The target is an integrase from Bradyrhizobium, or possibly one domain of it. The binding site is largely helical and extends into the loop at the N-terminus. The binder is a 125-residue nanobody.

Target sequence: MNPKSKLYQPDHWRSRAEATRKKAEGLAYGKPRDRLLNVAIEYDKLARRAQEWQTRRSEDETWSEREL

Starting binder: EVQLQASGGGFVQPGGSLRLSCAASGYTSDVAAVGWFRQAPGKEREFVSAITGIPGGMTYYADSVKGRFTISRDNSKNTVYLQMNSLRAEDTATYYCAPGDLETILVRGNEIDYWGQGTQVTVSS

Predicted structure:
């Protein structure tokens, strides 16, 4: 496990979510726009999971939580 | 640069099971997601499943495979698995795996142009 990986950094995923919403704002209403907005929601979920992983790791060294 | 290799295909009867493997080489700790895709003769390549790179990460499935396929990761082996249960004739295809960000895998799969060799899954009596 690489703790320096950007995948465990909540701000990485928050930045992806923001960038994805900005792309969607440039599209006309319709399915392509809606798909991007859904991806942004998934990036927000990943940000939360990365934050939970960091919090759990710092508070409980003896546990390697496997599920969210 | 990450390079992925799909394997584990074969011939199986309807209702049977197979486990596909997607093994990575190179630097894998920064791969945001891995997606499985499939292409049957005469059809467009379609999304099957994806898993994100963080521990306890998120999984995604096409509606046609939900409840029958399970995607997982083994980080110690840099490998993603696709467990395929309750196989049907309609699952017959060449299966491919590809790395990418989640947007690319979930909504822009048709823009992927770095497909490796796939692995053939044939479900037949």
């Amino acid at each position: 496990m690489n703790p320096k990986s950007k995948l465990y950094q909540p701000d990485h995923w928050r930045s992806r979510a923001e960038a994805t919403r900005k792309k969607a704002e440039g599209l006309a209403y319709g399915k392509p726009r809606d798909r991007l907005l859904n991806v942004a929601i998934e990036y927000d979920k990943l940000a939360r999971r990365a934050q939970e992983w960091q919090t759990r790791r710092s508070e409980d060294e003896t546990w390697s939580e496997r599920e969210l | 640069e990450v390079q992925l290799q799909a394997s584990g295909g074969g011939f199986v009867q309807p209702g049977g099971s197979l486990r596909l493997s997607c093994a990575a080489s190179g630097y894998t700790s920064d791969v945001a997601a891995v997606g499985w895709f499939r292409q049957a003769p005469g059809k467009e390549r379609e999304f099957v499943s994806a898993i994100t790179g963080i521990p306890g990460g998120m999984t995604y499935y096409a509606d046609s495979v939900k409840g029958r396929f399970t995607i997982s990761r083994d980080n110690s082996k840099n490998t993603v698995y696709l467990q395929m249960n309750s196989l049907r004739a309609e699952d017959t295809a060449t299966y491919y795996c590809a790395p990418g960000d989640l947007e690319t895998i979930l909504v822009r799969g048709n823009e992927i142009d770095y497909w490796g060799q796939g692995t053939q899954v044939t479900v037949s009596s």

Residues are numbered sequentially along each chain, not by an antibody scheme. All structures, and all verdicts on binding, are computed rather than measured. Each round changes the best binder so far, called the reference, and is compared with it.

## Round 1: L102I

L102, in CDR3, packs against the target's Y43. What is the expected effect of L102I?

Prediction: Binding diminishes, and no reliable pose emerges. Isoleucine branches closer to the backbone, which may spoil the fit.

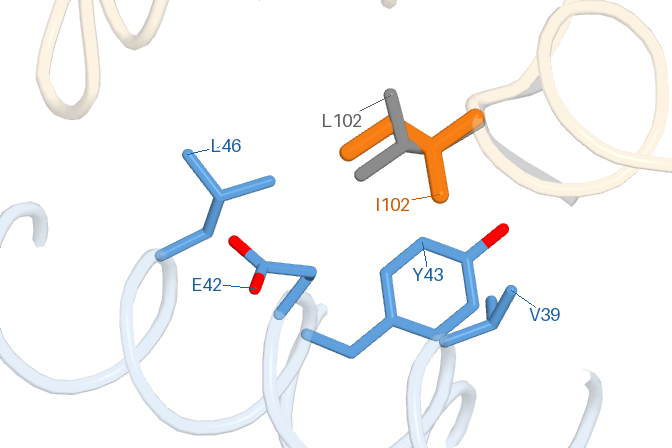
L102I near target Y43 and L46, with the old side chain gray, the new one orange and target residues blue. Throughout, dashed lines are the polar contacts of just the one model drawn; the description keeps to bonds found in a majority of the models.

## Round 2: D101N, R108V

In CDR3, D101 forms a salt bridge with target R16, while R108 has no steady partner. Does binding drop with D101N and R108V?

Prediction: No, it holds steady. N101 only grazes target R16 and Y43, and V108 finds no partner. The lost salt bridge seems dispensable, though the second change could mask a cost.

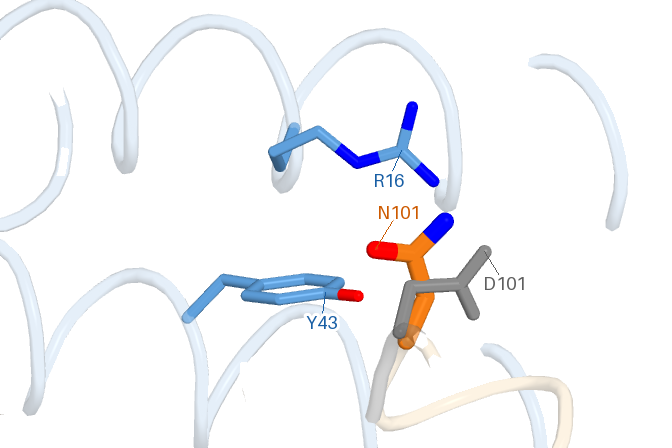
D101N beside target R16 and Y43.

## Round 3: E103W

E103, in CDR3, forms salt bridges with target R16 and K23, touches L36 and hydrogen-bonds to Y43 through its backbone. What does E103W do?

Prediction: It impairs binding, leaving no trustworthy pose. A bulky, neutral ring probably suits this positively charged patch poorly.

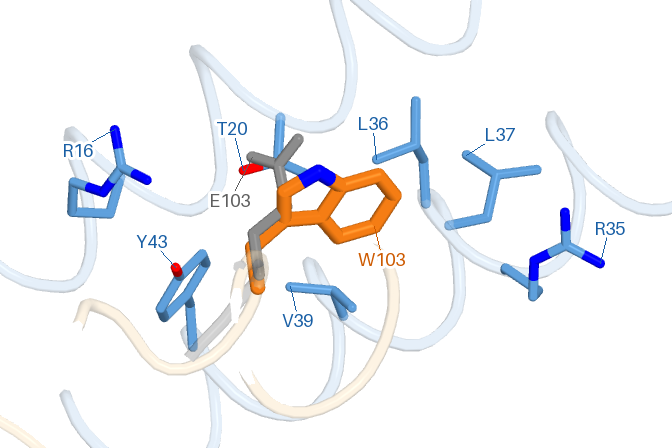
E103W laid onto the earlier pose, near target R16, L36 and Y43.

## Round 4: S29R, G53T

The backbone of S29 (CDR1) hydrogen-bonds to target S5, and G53 (CDR2) brushes target L7 and Y8. True or false: S29R with G53T weakens binding?

Prediction: False; it barely shifts. R29 makes no lasting contact and T53 just reaches target L7, suggesting that both positions are peripheral.

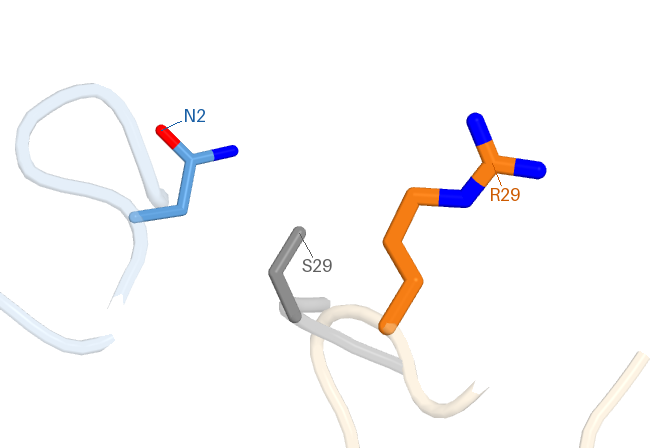
S29R near target N2.

## Round 5: G57N, E103N

G57, in CDR2, skims target R49, while E103 pairs with target R16 and K23. Do G57N and E103N strengthen binding?

Prediction: No, it weakens, and the pose is uncertain. Losing either glutamate's charge or glycine's flexibility could be responsible.

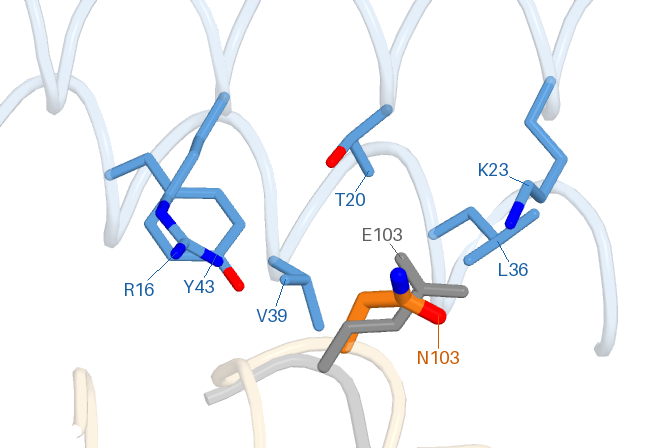
E103N near target R16, K23 and Y43.

## Round 6: A32H, L102H

A32, in CDR1, lightly touches target L7 and W13, and L102 rests on target Y43. Does the binder do better with A32H and L102H?

Prediction: No, worse, with no dependable pose. Polar rings may fit these hydrophobic contacts badly, but neither change can be singled out.

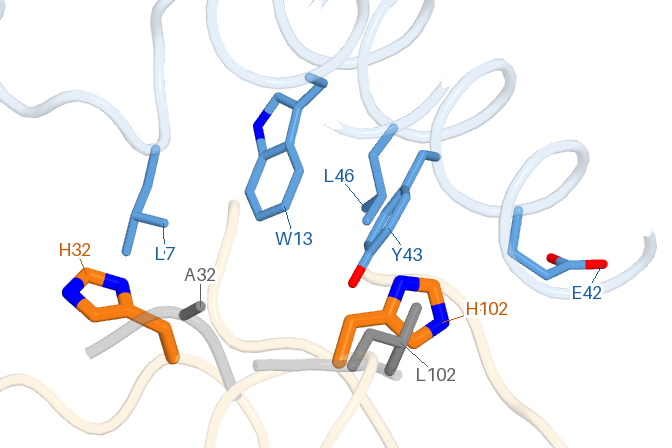
L102H and A32H near target L7, W13 and Y43.

## Round 7: G57L, L102P

G57 lies at the edge of target R49, and L102 against target Y43. What should G57L with L102P do to binding?

Prediction: Diminish it. No convincing pose appears. Both changes restrict the backbone and could distort their loops.

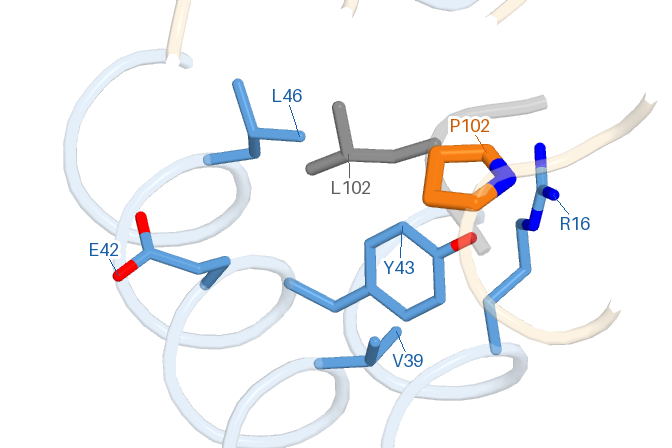
L102P near target V39, Y43 and L46.

## Round 8: G53M, D101W

G53 sits loosely by target L7 and Y8, and D101 pairs with target R16. Does binding drop with G53M and D101W?

Prediction: No, it climbs, and this becomes the reference. W101 packs against target W13, R16 and Y43, while M53 has no steady contact. Binder E103 now hydrogen-bonds to Y43 through its side chain. A broad ring among aromatics and an arginine plausibly outweighs the salt bridge, though neither change is tested alone.

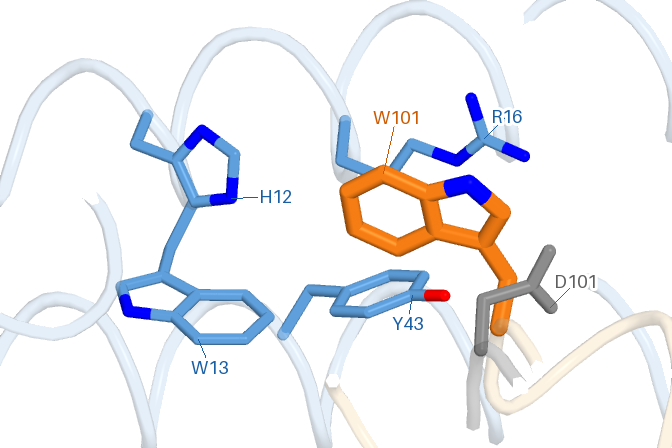
D101W among target H12, W13, R16 and Y43.

## Round 9: I54W, L102W

I54, in CDR2, nestles against target Y8, R49 and A50. L102 packs on target Y43 and hydrogen-bonds to it through the backbone. How do I54W and L102W affect binding?

Prediction: They impair it severely, leaving no credible pose. One or both sites probably lack room for tryptophan.

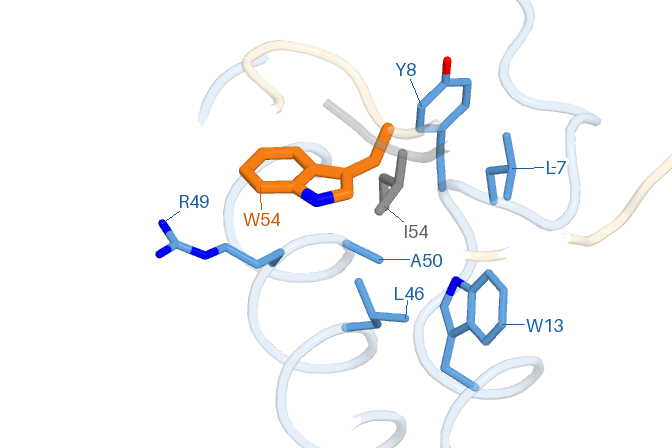
I54W among target Y8, L46, R49 and A50.

## Round 10: G56L, R108K

The backbone of G56 (CDR2) hydrogen-bonds to target R49, and R108 lies near the like-charged target K23. True or false: G56L with R108K weakens binding?

Prediction: False; little changes, and the reference stays. L56 keeps the bond and packs against target R49 and E52, while K108 has no steady contact. Binder I54 trades some partners for others, perhaps offsetting any gain.

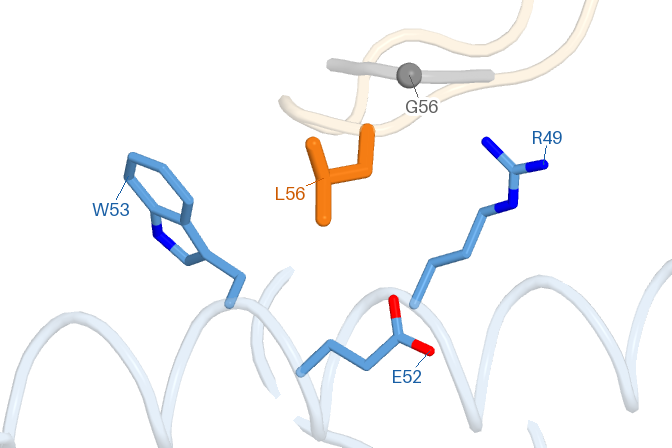
G56L beside target R49, E52 and W53.

## Round 11: A32G, E103D

A32 now packs on target W13, while E103 bridges to target R16 and hydrogen-bonds to Y43. Do A32G and E103D strengthen binding?

Prediction: No, it becomes far weaker, without a reliable pose. Both changes shorten a side chain. Aspartate keeps the charge but may not reach its partners, and glycine gives up a packing methyl.

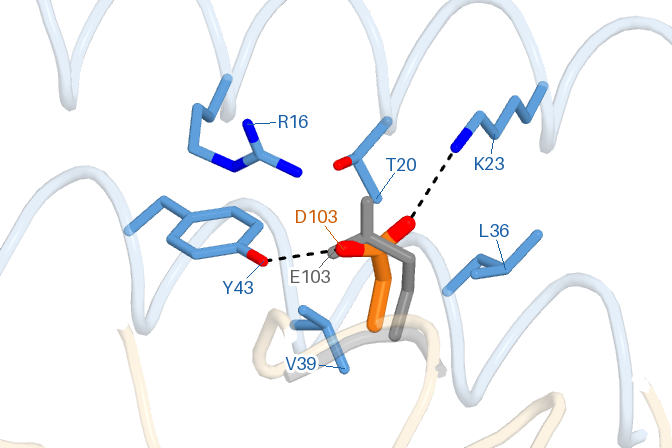
E103D near target R16, K23 and Y43.

## Round 12: P55I

P55, in CDR2, packs against target M1, Y8 and W53. Is binding better with P55I?

Prediction: Yes, better, and the change is kept. I55 still touches target M1, loses the other packing and gains a backbone hydrogen bond to Y8. Replacing proline frees a backbone NH and relaxes the loop, which may explain the gain.

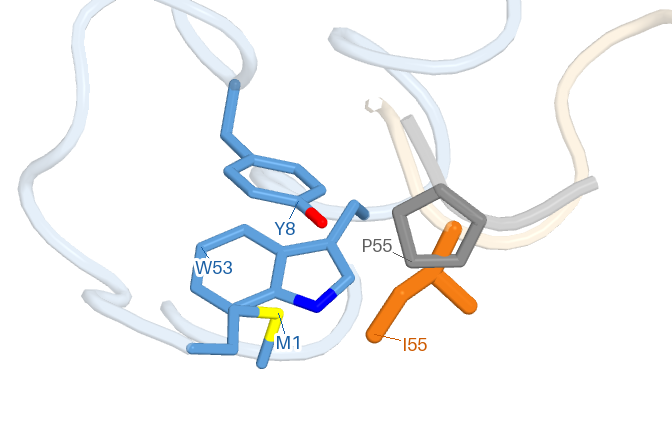
P55I beside target M1, Y8 and W53.

## Round 13: R108N, G109I

In CDR3, R108 sits close to target K23, and G109 has no steady contact. What effect is expected from R108N with G109I?

Prediction: Binding is enhanced, and both changes join the reference. N108 grazes target K23 and L36, I109 has no partner, and binder I54 adds packing on target L7. Relief of charge repulsion may help, but R108V also removes the charge, without a gain in its pairing, so the cause remains open.

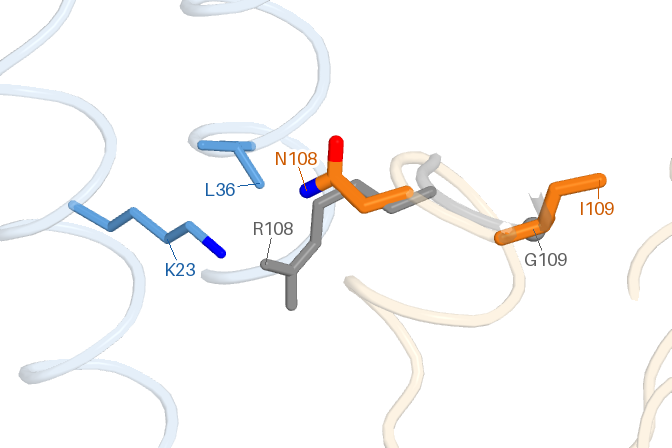
R108N and G109I near target K23 and L36.

## Round 14: T52S

T52, in CDR2, packs against target L46. Does binding drop with T52S?

Prediction: Yes, steeply. S52 loses the contact and the pose shifts: binder A32 leaves target W13, and binder I54 leaves target L7 and Y8, both meeting target P3. Threonine's methyl apparently helps seat the loop.

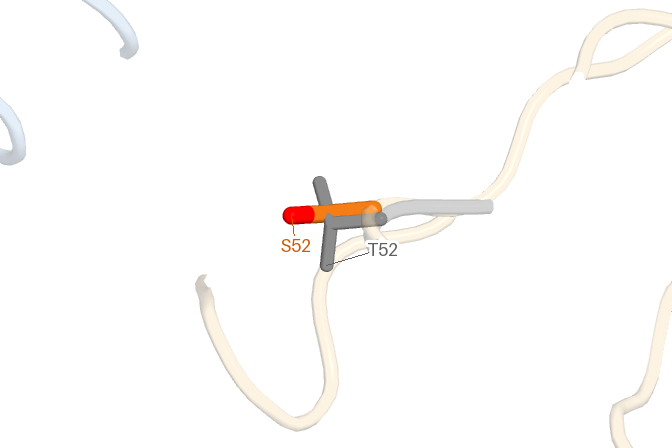
T52S, with the old binder laid onto the new pose and no target residue close enough to draw.

## Round 15: G57I

G57 now only brushes target L46. What does G57I do to binding?

Prediction: It impairs it. I57 gains a backbone hydrogen bond to target R49, but binder I54 loses target R49 and A50, and binder A32 loses target W13. All three replacements of G57 appear in losing designs, suggesting that the loop needs glycine's flexibility.

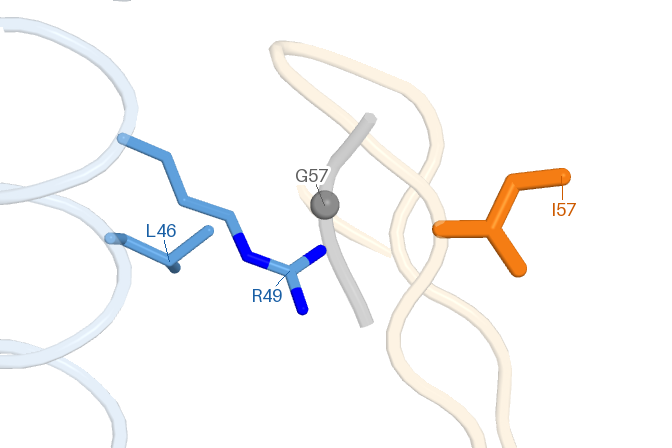
G57I beside target L46 and R49.

## Round 16: S29G, M58Q

S29 has no steady contact at this stage, while M58, in CDR2, packs on target L46. True or false: S29G with M58Q weakens binding?

Prediction: True, and by a wide margin. G29 remains unengaged, and Q58 merely skims target E42 and R49. Binder I54 loses packing, and binder I55 its bond to target Y8. Losing hydrophobic cover over L46 is the likelier cause, though S29G may contribute.

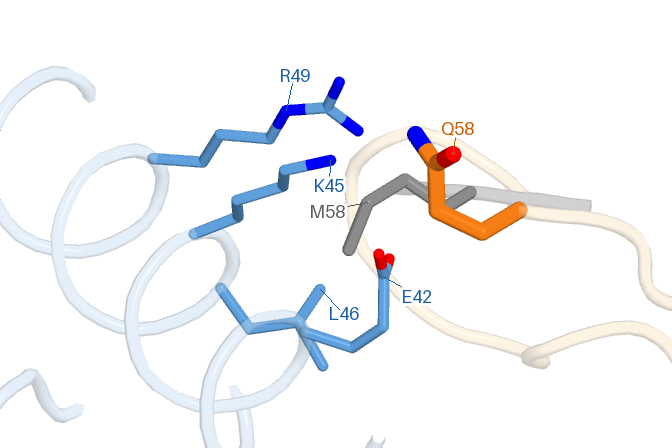
M58Q near target E42, L46 and R49.

## Round 17: V107E

V107, in CDR3, packs against target R35 and L36. Does V107E strengthen binding?

Prediction: No, it gets much weaker. E107 forms a salt bridge with R35 but loses L36, and binder L106 loses its backbone hydrogen bond to R35. The charge pair seems a poor trade for compact hydrophobic packing.

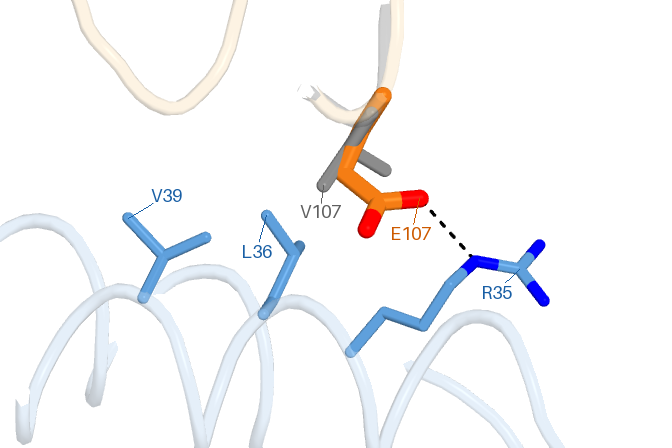
V107E beside target R35, L36 and V39.

## What the target wants

The best design, from round 13, carries G53M, P55I, D101W, R108N and G109I. It is predicted to bind far better than the start, with moderate confidence in the modelled interface.

Final binder: EVQLQASGGGFVQPGGSLRLSCAASGYTSDVAAVGWFRQAPGKEREFVSAITMIIGGMTYYADSVKGRFTISRDNSKNTVYLQMNSLRAEDTATYYCAPGWLETILVNINEIDYWGQGTQVTVSS

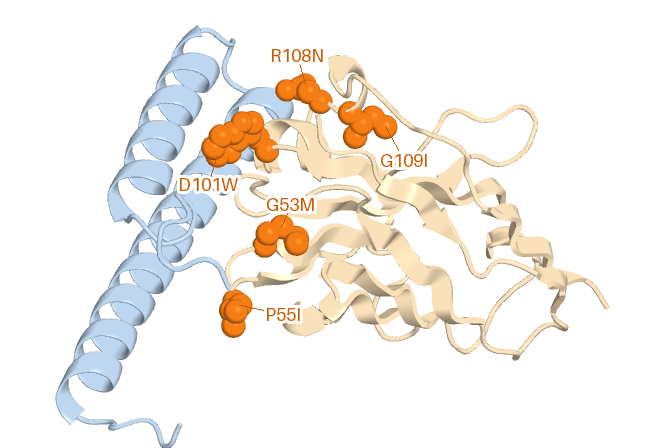
The final complex, with the target pale blue, the binder pale orange and the changed side chains as orange spheres.

In CDR3, the predictions favor a large aromatic at 101 against target H12, W13, R16 and Y43, leucine at 102 on Y43, and a full-length glutamate at 103 reaching R16 and Y43. A compact hydrophobe suits 107, beside target R35 and L36, and a neutral residue may suit 108.

In CDR2, they favor T52 and M58 covering target L46, I54 against target L7, Y8, R49 and A50, isoleucine over proline at 55, and glycine at 57. Binder A32 on target W13 and framework Y60 on target E42 round out the interface, while binder positions 29, 53 and 56 appear tolerant.

They argue against reshaping binder positions 102 and 103, trimming T52, adding bulk at 57, and giving up hydrophobic packing for a polar contact, even a salt bridge.